The starting design was a 93-residue minibinder set against a predicted dithiol-disulfide isomerase of the DsbA family from Paenibacillaceae. All structures and binding outcomes described here were computed, and none came from an assay.

Target sequence: MLIEVYHDLLCPWCRIGRRHLEIALREWQPLSGREAVVRYSPYLLHPDVPPEGLPFRSAMAARLGGRAALRRTLRHVTQDGQALGLTFRFDRIARLPSTRLAHQALLLTPVKDQAAFADELSRRYFEEGENIGELPIITEAGTAAGWNAQELLERLQHDDGRVELEAQLELGRRIGLDGVPLFIFEGQYALSGAYPHPELLLLLKRLGQLLR

Starting binder sequence: MLKEIIKKFAEELSKIMTKKKDPSNKPTGDEEKAKEIAKERLKEFEEELKKAKDEEERKVIKDLIEVIKDFLESASVTYLPLLIFVIKKKLNK

The two are predicted to dock like this:
């Protein structure tokens, strides 16, 4: 089963959604006797963020309708993540990053290794508060996906992956992508949002019946 | 008949779906109203199953009844998009 995941690395529900999908697939694959191939496709929630990033709290409060709304959202995300073994330390985040270079690096990465890279980038951002728009952070995170850090640095300094990033962002616009996470199963069924893994497992079983 | 019930169901559910999404990118909609509609259509499909003699038609009705029951028993709106997808797929058969 091919599953295309549209995501942004600064999106906490994308991290939560990936974990739920991983748990569901761990159960579904033995039950079904089938394997899933998961491909990650870029979306920029905040395409206006400059390369240096923006101050996190003020930028996110402006986008979420105030500091009280931001605090409520961050509390709920943190609770949901905790149930899944995901740590969120929003108190450590100083900058809302540009994710363009991180998406370029992810697109240069073999499909089989993309999940590990996305997980490490998300961990460094959400758990450690690192700015994943910075080249040293991205290249160091890439070692979780099998990259040699100096090699990835050189690729990104030459702007490798930019053409593919722009092509993938254009493809998302053409299919009407207006938010993430979005999961596309077998190129036929689109599921918008982060859903609990028991519900994803039931969906996978139903899709296996309907799409064959 | 069956195709008209399926078409009515698809139209009713489409009217209650909104393009607004929550912060996790899940679609929003009136789940309670969707369940009310689903309960009424379930009764109609159960009556159609009693009358249906064709095996292909019976399979379509049984598949719809099963998915509607799954939706009615769920605590999540995950099943509403799936229910709409199944309805549209059966309508094209």
């Amino acid at each position: 089963m091919l599953i295309e995941v549209y995501h942004d690395l600064l999106c906490p529900w994308c991290r939560i959604g990936r974990r739920h999908l991983e748990i569901a697939l761990r159960e579904w694959q033995p039950l079904s006797g089938r394997e899933a191939v998961v491909r990650y496709s870029p979306y920029l929630l905040h395409p206006d963020v400059p390369p240096e990033g923006l101050p996190f709290r003020s930028a996110m409060a402006a986008r979420l309708g105030g500091r009280a709304a931001l605090r409520r959202t961050l509390r709920h995300v943190t609770q949901d993540g905790q149930a899944l073994g995901l740590t969120f330390r929003f108190d450590r985040i100083a900058r809302l990053p540009s994710t363009r270079l991180a998406h370029q690096a992810l697109l240069l990465t073999p499909v089989k290794d993309q999940a590990a890279f996305a997980d490490e980038l998300s961990r460094r951002y959400f758990e450690e508060g690192e700015n994943i728009g910075e080249l040293p952070i991205i290249t160091e995170a890439g070692t979780a996906a099998g990259w040699n850090a100096q090699e990835l640095l050189e690729r990104l300094q030459h702007d490798d992956g930019r053409v593919e990033l722009e092509a993938q962002l254009e493809l998302g616009r053409r299919i009407g992508l207006d938010g993430v996470p979005l999961f596309i199963f077998e190129g036929q069924y689109a599921l918008s949002g982060a859903y609990p893994h028991p519900e994803l497992l039931l969906l996978l079983k139903r899709l296996g019946q309907l799409l064959r | 008949m069956l195709k008209e019930i399926i078409k009515k169901f698809a139209e009713e559910l489409s009217k209650i779906m909104t393009k607004k999404k929550d912060p996790s990118n899940k679609p929003t909609g009136d789940e309670e109203k969707a369940k009310e509609i689903a309960k009424e259509r379930l009764k109609e499909f159960e009556e159609e199953l009693k009358k249906a003699k064709d095996e292909e038609e019976r399979k379509v009705i049984k598949d719809l009844i099963e998915v509607i029951k799954d939706f009615l028993e769920s605590a999540s709106v995950t099943y509403l998009p799936l229910l709409i997808f199944v309805i549209k797929k059966k309508l094209n058969k």

The binder sat on two neighboring surfaces. Its loop from Lys21 to Pro27 lay against target Trp13 and the target loops around Gly179 and Gly193, with binder Ser24 and Asn25 hydrogen bonding to the target backbone. Its third and fourth helices covered the target helix running through Glu199 and Leu211, presenting nonpolar side chains to the leucines there and acidic ones to target Arg206. This design was the first baseline.

The first variant had arginine in place of both Lys21 and Lys26, and the predicted call was better binding. Binder residue 21 kept its hydrogen bond to target Ser192 but lost a salt bridge to Asp178. Residue 26 stayed against target Gly193 and Tyr195 but gave up a bond to the Ala194 backbone. The benefit may have been indirect, since binder Tyr79 and Lys89 gained hydrogen bonds to target Glu199 and Gln188, respectively. Both arginines entered the baseline.

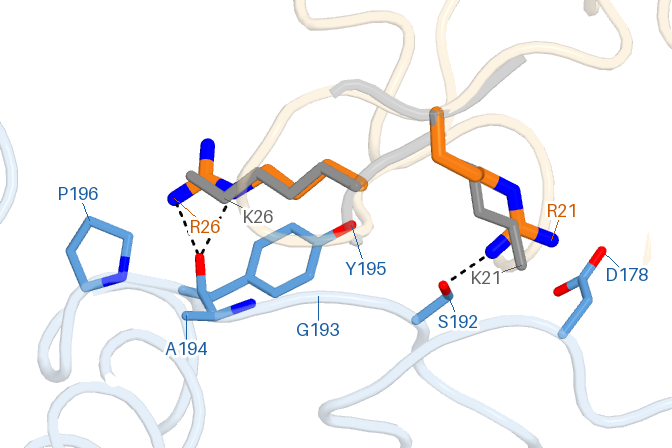
Arginine in place of Lys21 and Lys26, with old side chains gray, new ones orange, and target residues including Asp178, Ser192 and Tyr195 blue. These views use one predicted model apiece and draw its polar contacts as dashes; some don't hold up in repeat predictions, and the text doesn't count them.

Were glutamine adopted in place of Asn25 and glutamate in place of Lys89, the target was predicted to be held far more weakly. No reliable arrangement of the complex emerged. Asn25 had hydrogen bonded to target Ser192 and the backbone of Gly179 and Pro181, a network that a longer amide might not fit. The charge reversal at binder position 89, beside target Gln188, could also have contributed. The baseline stood.

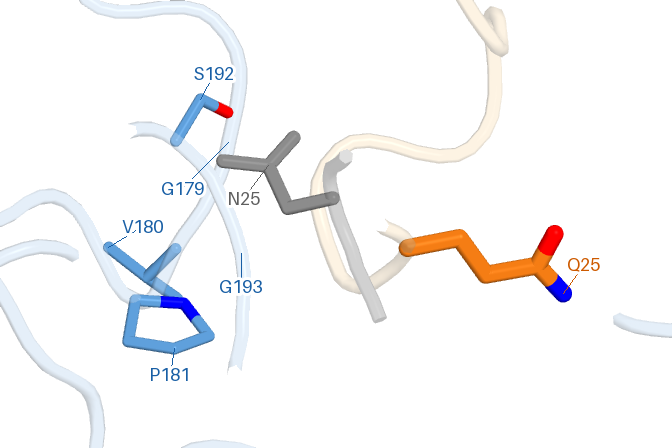
Glutamine in place of Asn25, with target Gly179, Pro181 and Ser192.

Serine in place of Pro23, with leucine in place of Val86, appeared detrimental to predicted binding. Where proline had grazed target Trp13, serine bonded to it through the backbone, and leucine met target Leu210 as valine had. Binder Tyr79, however, lost its hydrogen bond to target Glu199. These contacts did not clearly identify a cause, and neither substitution was kept.

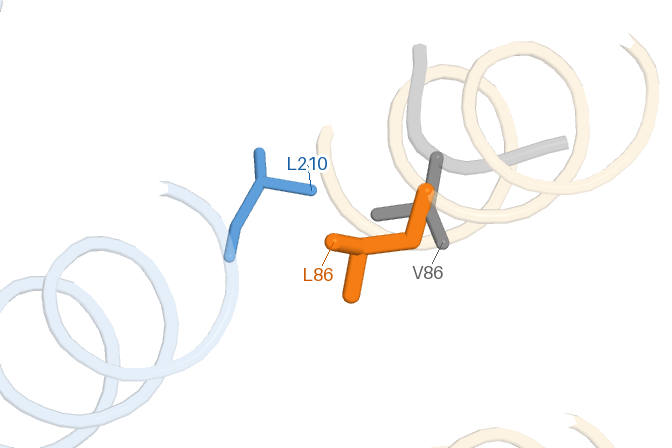
Leucine in place of Val86, with target Leu210.

The expected effect of tryptophan in place of Ser24, again with leucine in place of Val86, was much weaker binding. The binder could not be placed with confidence. Ser24 had rested against target Trp13 while pairing backbones with Ala194, so a bulky indole plausibly lacked room. Leucine at binder position 86 had previously allowed a defined complex, which cast more suspicion on the tryptophan. The pair was dropped.

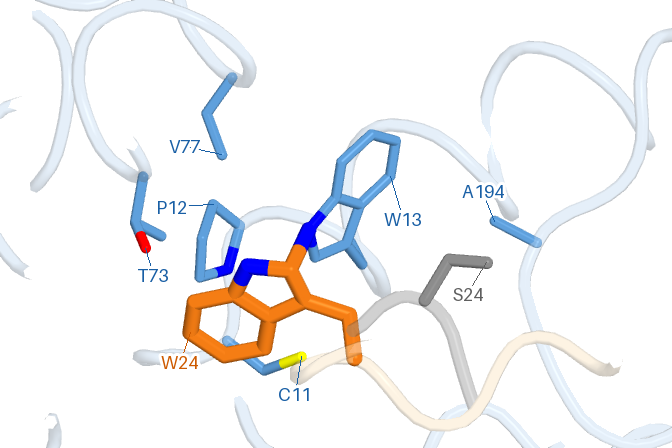
Tryptophan in place of Ser24, with target Trp13, Thr73 and Ala194.

For histidine in place of Tyr79 and tyrosine in place of Phe85, the computed call was no real difference. Histidine preserved the hydrogen bond to target Glu199 but left Tyr195. Binder Tyr85 retained target Tyr189 while losing Gln188, Leu210 and Leu211, suggesting that some of this aromatic contact was dispensable. The baseline was unchanged.

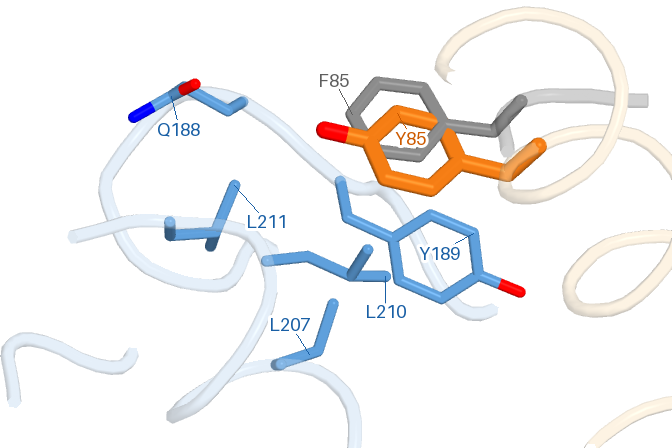
Tyrosine in place of Phe85, with target Gln188, Tyr189, Leu210 and Leu211.

With isoleucine in place of Arg26 and arginine in place of Lys89, the target was expected to be held far more loosely. No dependable complex was found. Arg26 had lain along target Gly193 and Tyr195, as lysine had before it, and a branched, uncharged residue may have suited that surface poorly. Disturbance of the bond from binder Lys89 to target Gln188 was another possibility. Both substitutions were discarded.

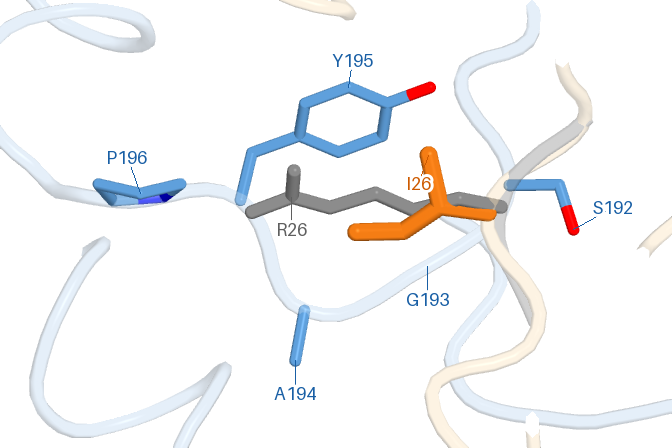
Isoleucine in place of Arg26, with target Gly193, Ala194 and Tyr195.

Leucine in place of Thr78, with glutamine in place of Pro81, appeared highly beneficial to predicted binding. Threonine had contacted target Tyr195, whereas leucine also reached Leu191, Glu199 and Leu203. Proline had only brushed target Tyr189, whereas glutamine hydrogen bonded to Tyr195 and the Ser192 backbone. Removing a proline may also have steadied the binder's fourth helix, although the contributions could not be separated. Both substitutions joined the baseline.

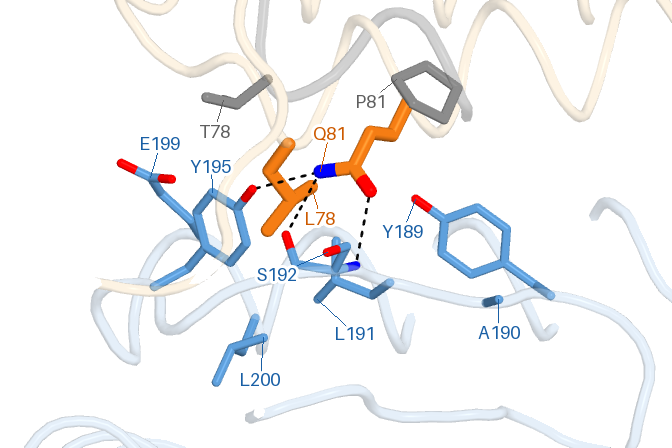
Leucine in place of Thr78 and glutamine in place of Pro81, with target Leu191, Ser192, Tyr195 and Glu199.

The modelled effect of valine in place of Leu82 and methionine in place of Phe85 was neither stronger nor weaker binding. Leu82 had engaged target Tyr189, Leu203, Arg206 and Leu210, but the shorter valine only skimmed the leucines. Methionine kept target Tyr189 and exchanged Gln188 and Leu211 for Ala190. New contacts, including binder Val67 against target Leu210, may have compensated. The variant was not adopted.

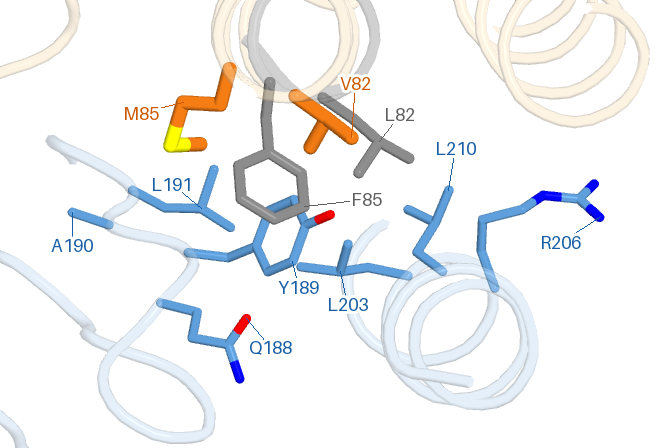
Valine in place of Leu82 and methionine in place of Phe85, with target Tyr189, Leu203 and Leu210.

For isoleucine in place of Ser24 and tyrosine in place of binder Val77, the predicted call was far worse. Isoleucine preserved serine's contacts with target Trp13 and Ala194, but tyrosine lost valine's contact with target Tyr195 and found no lasting partner. Binder Arg26 also lost a hydrogen bond to the target backbone. Branching at position 24 might have strained the loop, though the contacts hardly explained so large a decline. The baseline was retained.

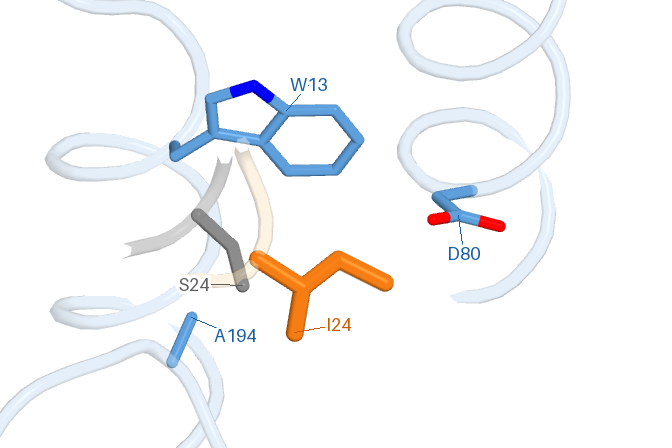
Isoleucine in place of Ser24, with target Trp13, Asp80 and Ala194.

Were alanine adopted in place of Val67 and glutamate in place of Asp70, the computed hold on the target would weaken. Glutamate maintained the salt bridge to target Arg206, and alanine traded a marginal contact with target Leu210 for one with Arg206. Binder Asp63 and Tyr79 came away from target Leu210 and Leu202, respectively, so the helices may have fitted less snugly. Neither substitution was carried forward.

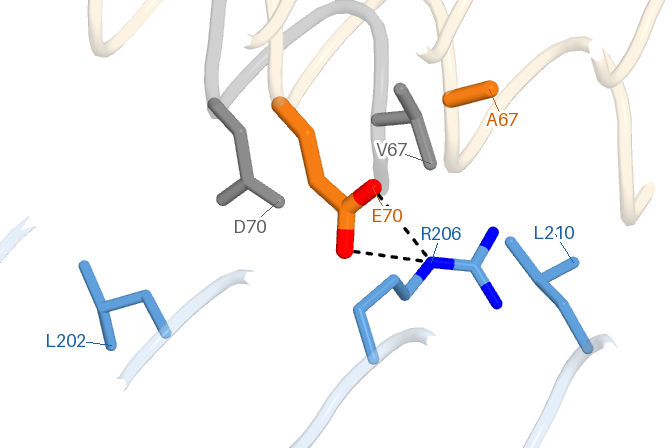
Alanine in place of Val67 and glutamate in place of Asp70, with target Leu202, Arg206 and Leu210.

Lysine in place of Arg21, with glutamine in place of Phe85, appeared beneficial to modelled binding. The restored lysine recovered the salt bridge to target Asp178, giving up the bond to Ser192. Glutamine scarcely reached target Tyr189, where phenylalanine had also covered Gln188 and Leu211. The charge pair may have outweighed that loss, helped by new contacts such as binder Asp70 against target Leu202. This variant became the baseline.

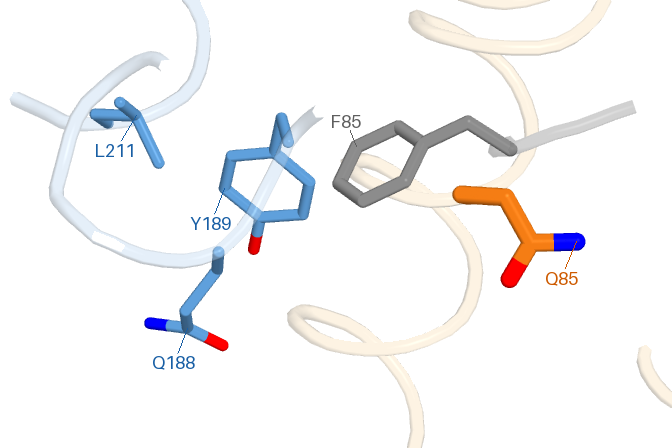
Glutamine in place of Phe85, with target Gln188, Tyr189 and Leu211.

The predicted effect of serine in place of Pro23 and glutamate in place of Asp63 was weaker binding. Glutamate still met target Leu210, but serine loosened the contact with target Trp13, and the binder shifted. Despite some new contacts, its loop lost the salt bridge to target Asp178 and hydrogen bonds to Ala194 and Gly179. Serine here had now accompanied two declines, perhaps because it made the loop more flexible. The variant was set aside.

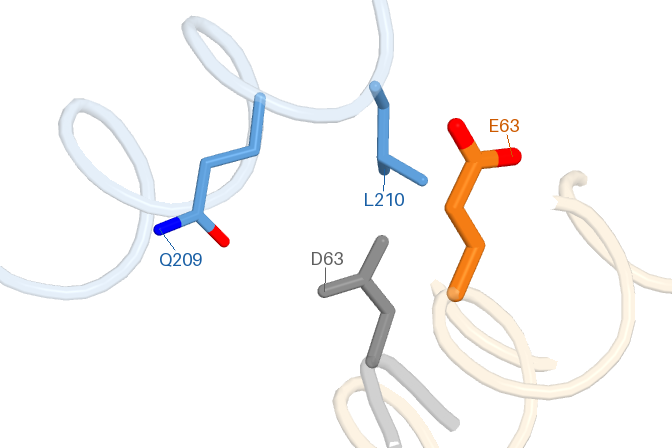
Glutamate in place of Asp63, with target Gln209 and Leu210.

For methionine in place of Leu82 and glutamate in place of Leu83, the computed call was far worse. No trustworthy binding geometry resulted. Leu82 had nestled against target Tyr189, Leu191 and Leu203, and Leu83 against target Leu203, Arg206 and Leu207. Burying a carboxylate among leucines was the likelier problem, particularly as position 82 had tolerated valine. The baseline kept both leucines.

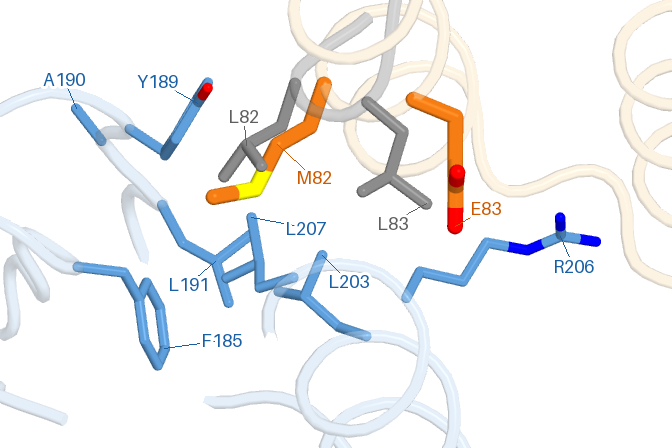
Methionine in place of Leu82 and glutamate in place of Leu83, with target Tyr189, Leu203, Arg206 and Leu207.

With glutamate in place of Pro23 and alanine in place of Leu78, the target was predicted to be held more tightly. Glutamate kept proline's contact with target Trp13, added a backbone hydrogen bond to it, and also bonded to target Thr73 and His76. Its reach and charge plausibly supplied what serine could not. Alanine stayed against target Tyr195 but lost Leu191, suggesting that leucine's bulk was unnecessary. Both substitutions passed into the baseline.

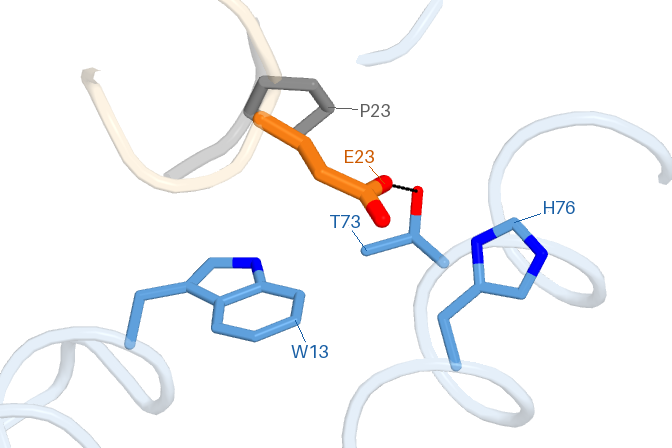
Glutamate in place of Pro23, with target Trp13, Thr73 and His76.

Asparagine in place of Glu66, with leucine in place of Gln85, appeared inconsequential for predicted binding. Asparagine surrendered a salt bridge to target Arg206 and a hydrogen bond to Gln209, while leucine made firmer contact with target Tyr189. The effects may have cancelled, or both may have been small. The baseline stayed as it was.

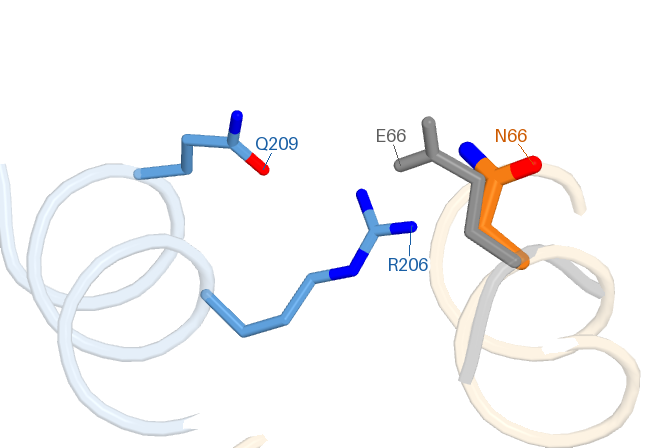
Asparagine in place of Glu66, with target Arg206 and Gln209.

The expected effect of glutamine in place of Ala75 and arginine in place of Ala78 was much weaker binding. Glutamine added target Leu202 to the existing Glu199 contact, while arginine left target Tyr195 for Leu191 and the Ala190 backbone. Binder Ser76 lost its hydrogen bonding to target Glu199, and binder Leu82 parted from target Leu203. A long, charged side chain at this largely nonpolar site may have displaced its neighbors. Neither substitution was kept.

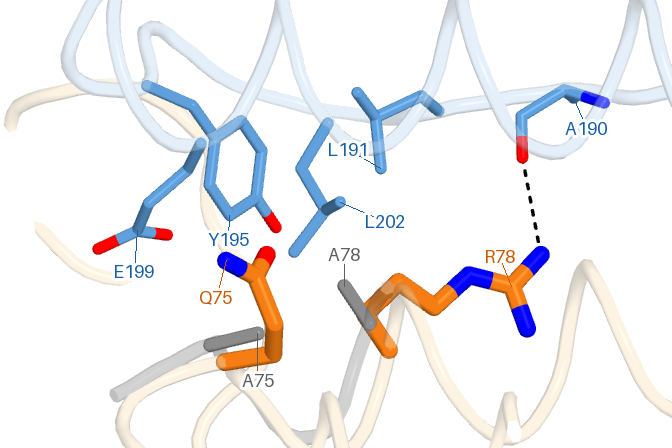
Glutamine in place of Ala75 and arginine in place of Ala78, with target Ala190, Leu191, Tyr195 and Glu199.

For leucine in place of Asn25 and asparagine in place of Pro27, the predicted call was worse. Leucine, whose side chain cannot hydrogen bond, leaned on target Trp13 and abandoned the network with Gly179, Pro181, Ser192 and Gly193. Binder Asn27 only grazed target Ser192, where proline had sat closely. The lost network probably mattered most, and the baseline remained.

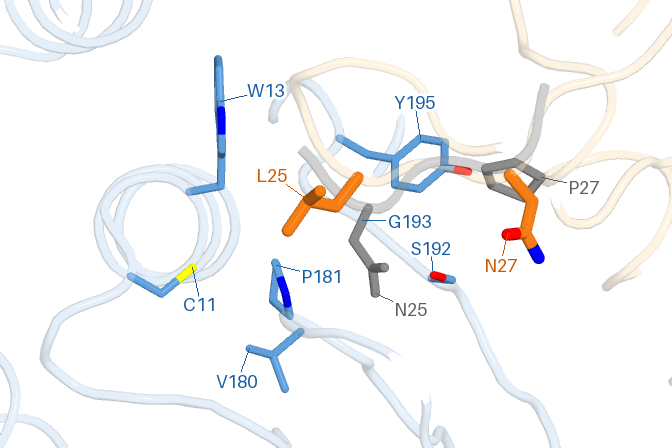
Leucine in place of Asn25 and asparagine in place of Pro27, with target Trp13, Pro181 and Ser192.

The best design overall was therefore the baseline carrying Glu23, Arg26, Ala78, Gln81 and Gln85, with position 21 returned to lysine. It was predicted to bind far better than the start, through a confidently modelled interface.

Final binder sequence: MLKEIIKKFAEELSKIMTKKKDESNRPTGDEEKAKEIAKERLKEFEEELKKAKDEEERKVIKDLIEVIKDFLESASVAYLQLLIQVIKKKLNK

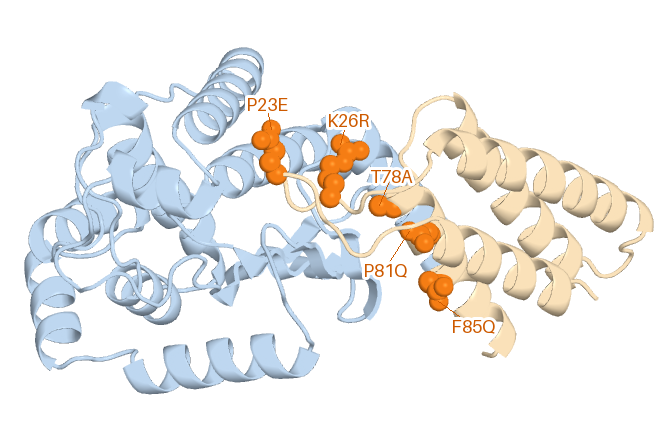
The final complex, with the target pale blue, the binder pale orange, and side chains that differ from the start as orange spheres.

Because substitutions came in pairs, the preferences of single positions remained inferences. In the binder loop, the predictions favored precise polar contacts: lysine at 21 for target Asp178, glutamate at 23 for target Thr73 and His76, a small serine at 24, asparagine at 25 for the target backbone, and a long basic residue at 26. On the binder helices, they favored alanine or leucine at 78 against target Tyr195, glutamine over proline at 81, an acid near target Arg206, and nonpolar residues at 82, 83 and 86 against the target's leucines. Position 85 accepted varied chemistry. The substitutions to avoid, on these predictions, were serine at 23, bulk at 24, replacement of Asn25, isoleucine at 26, and charge at 78 or 83.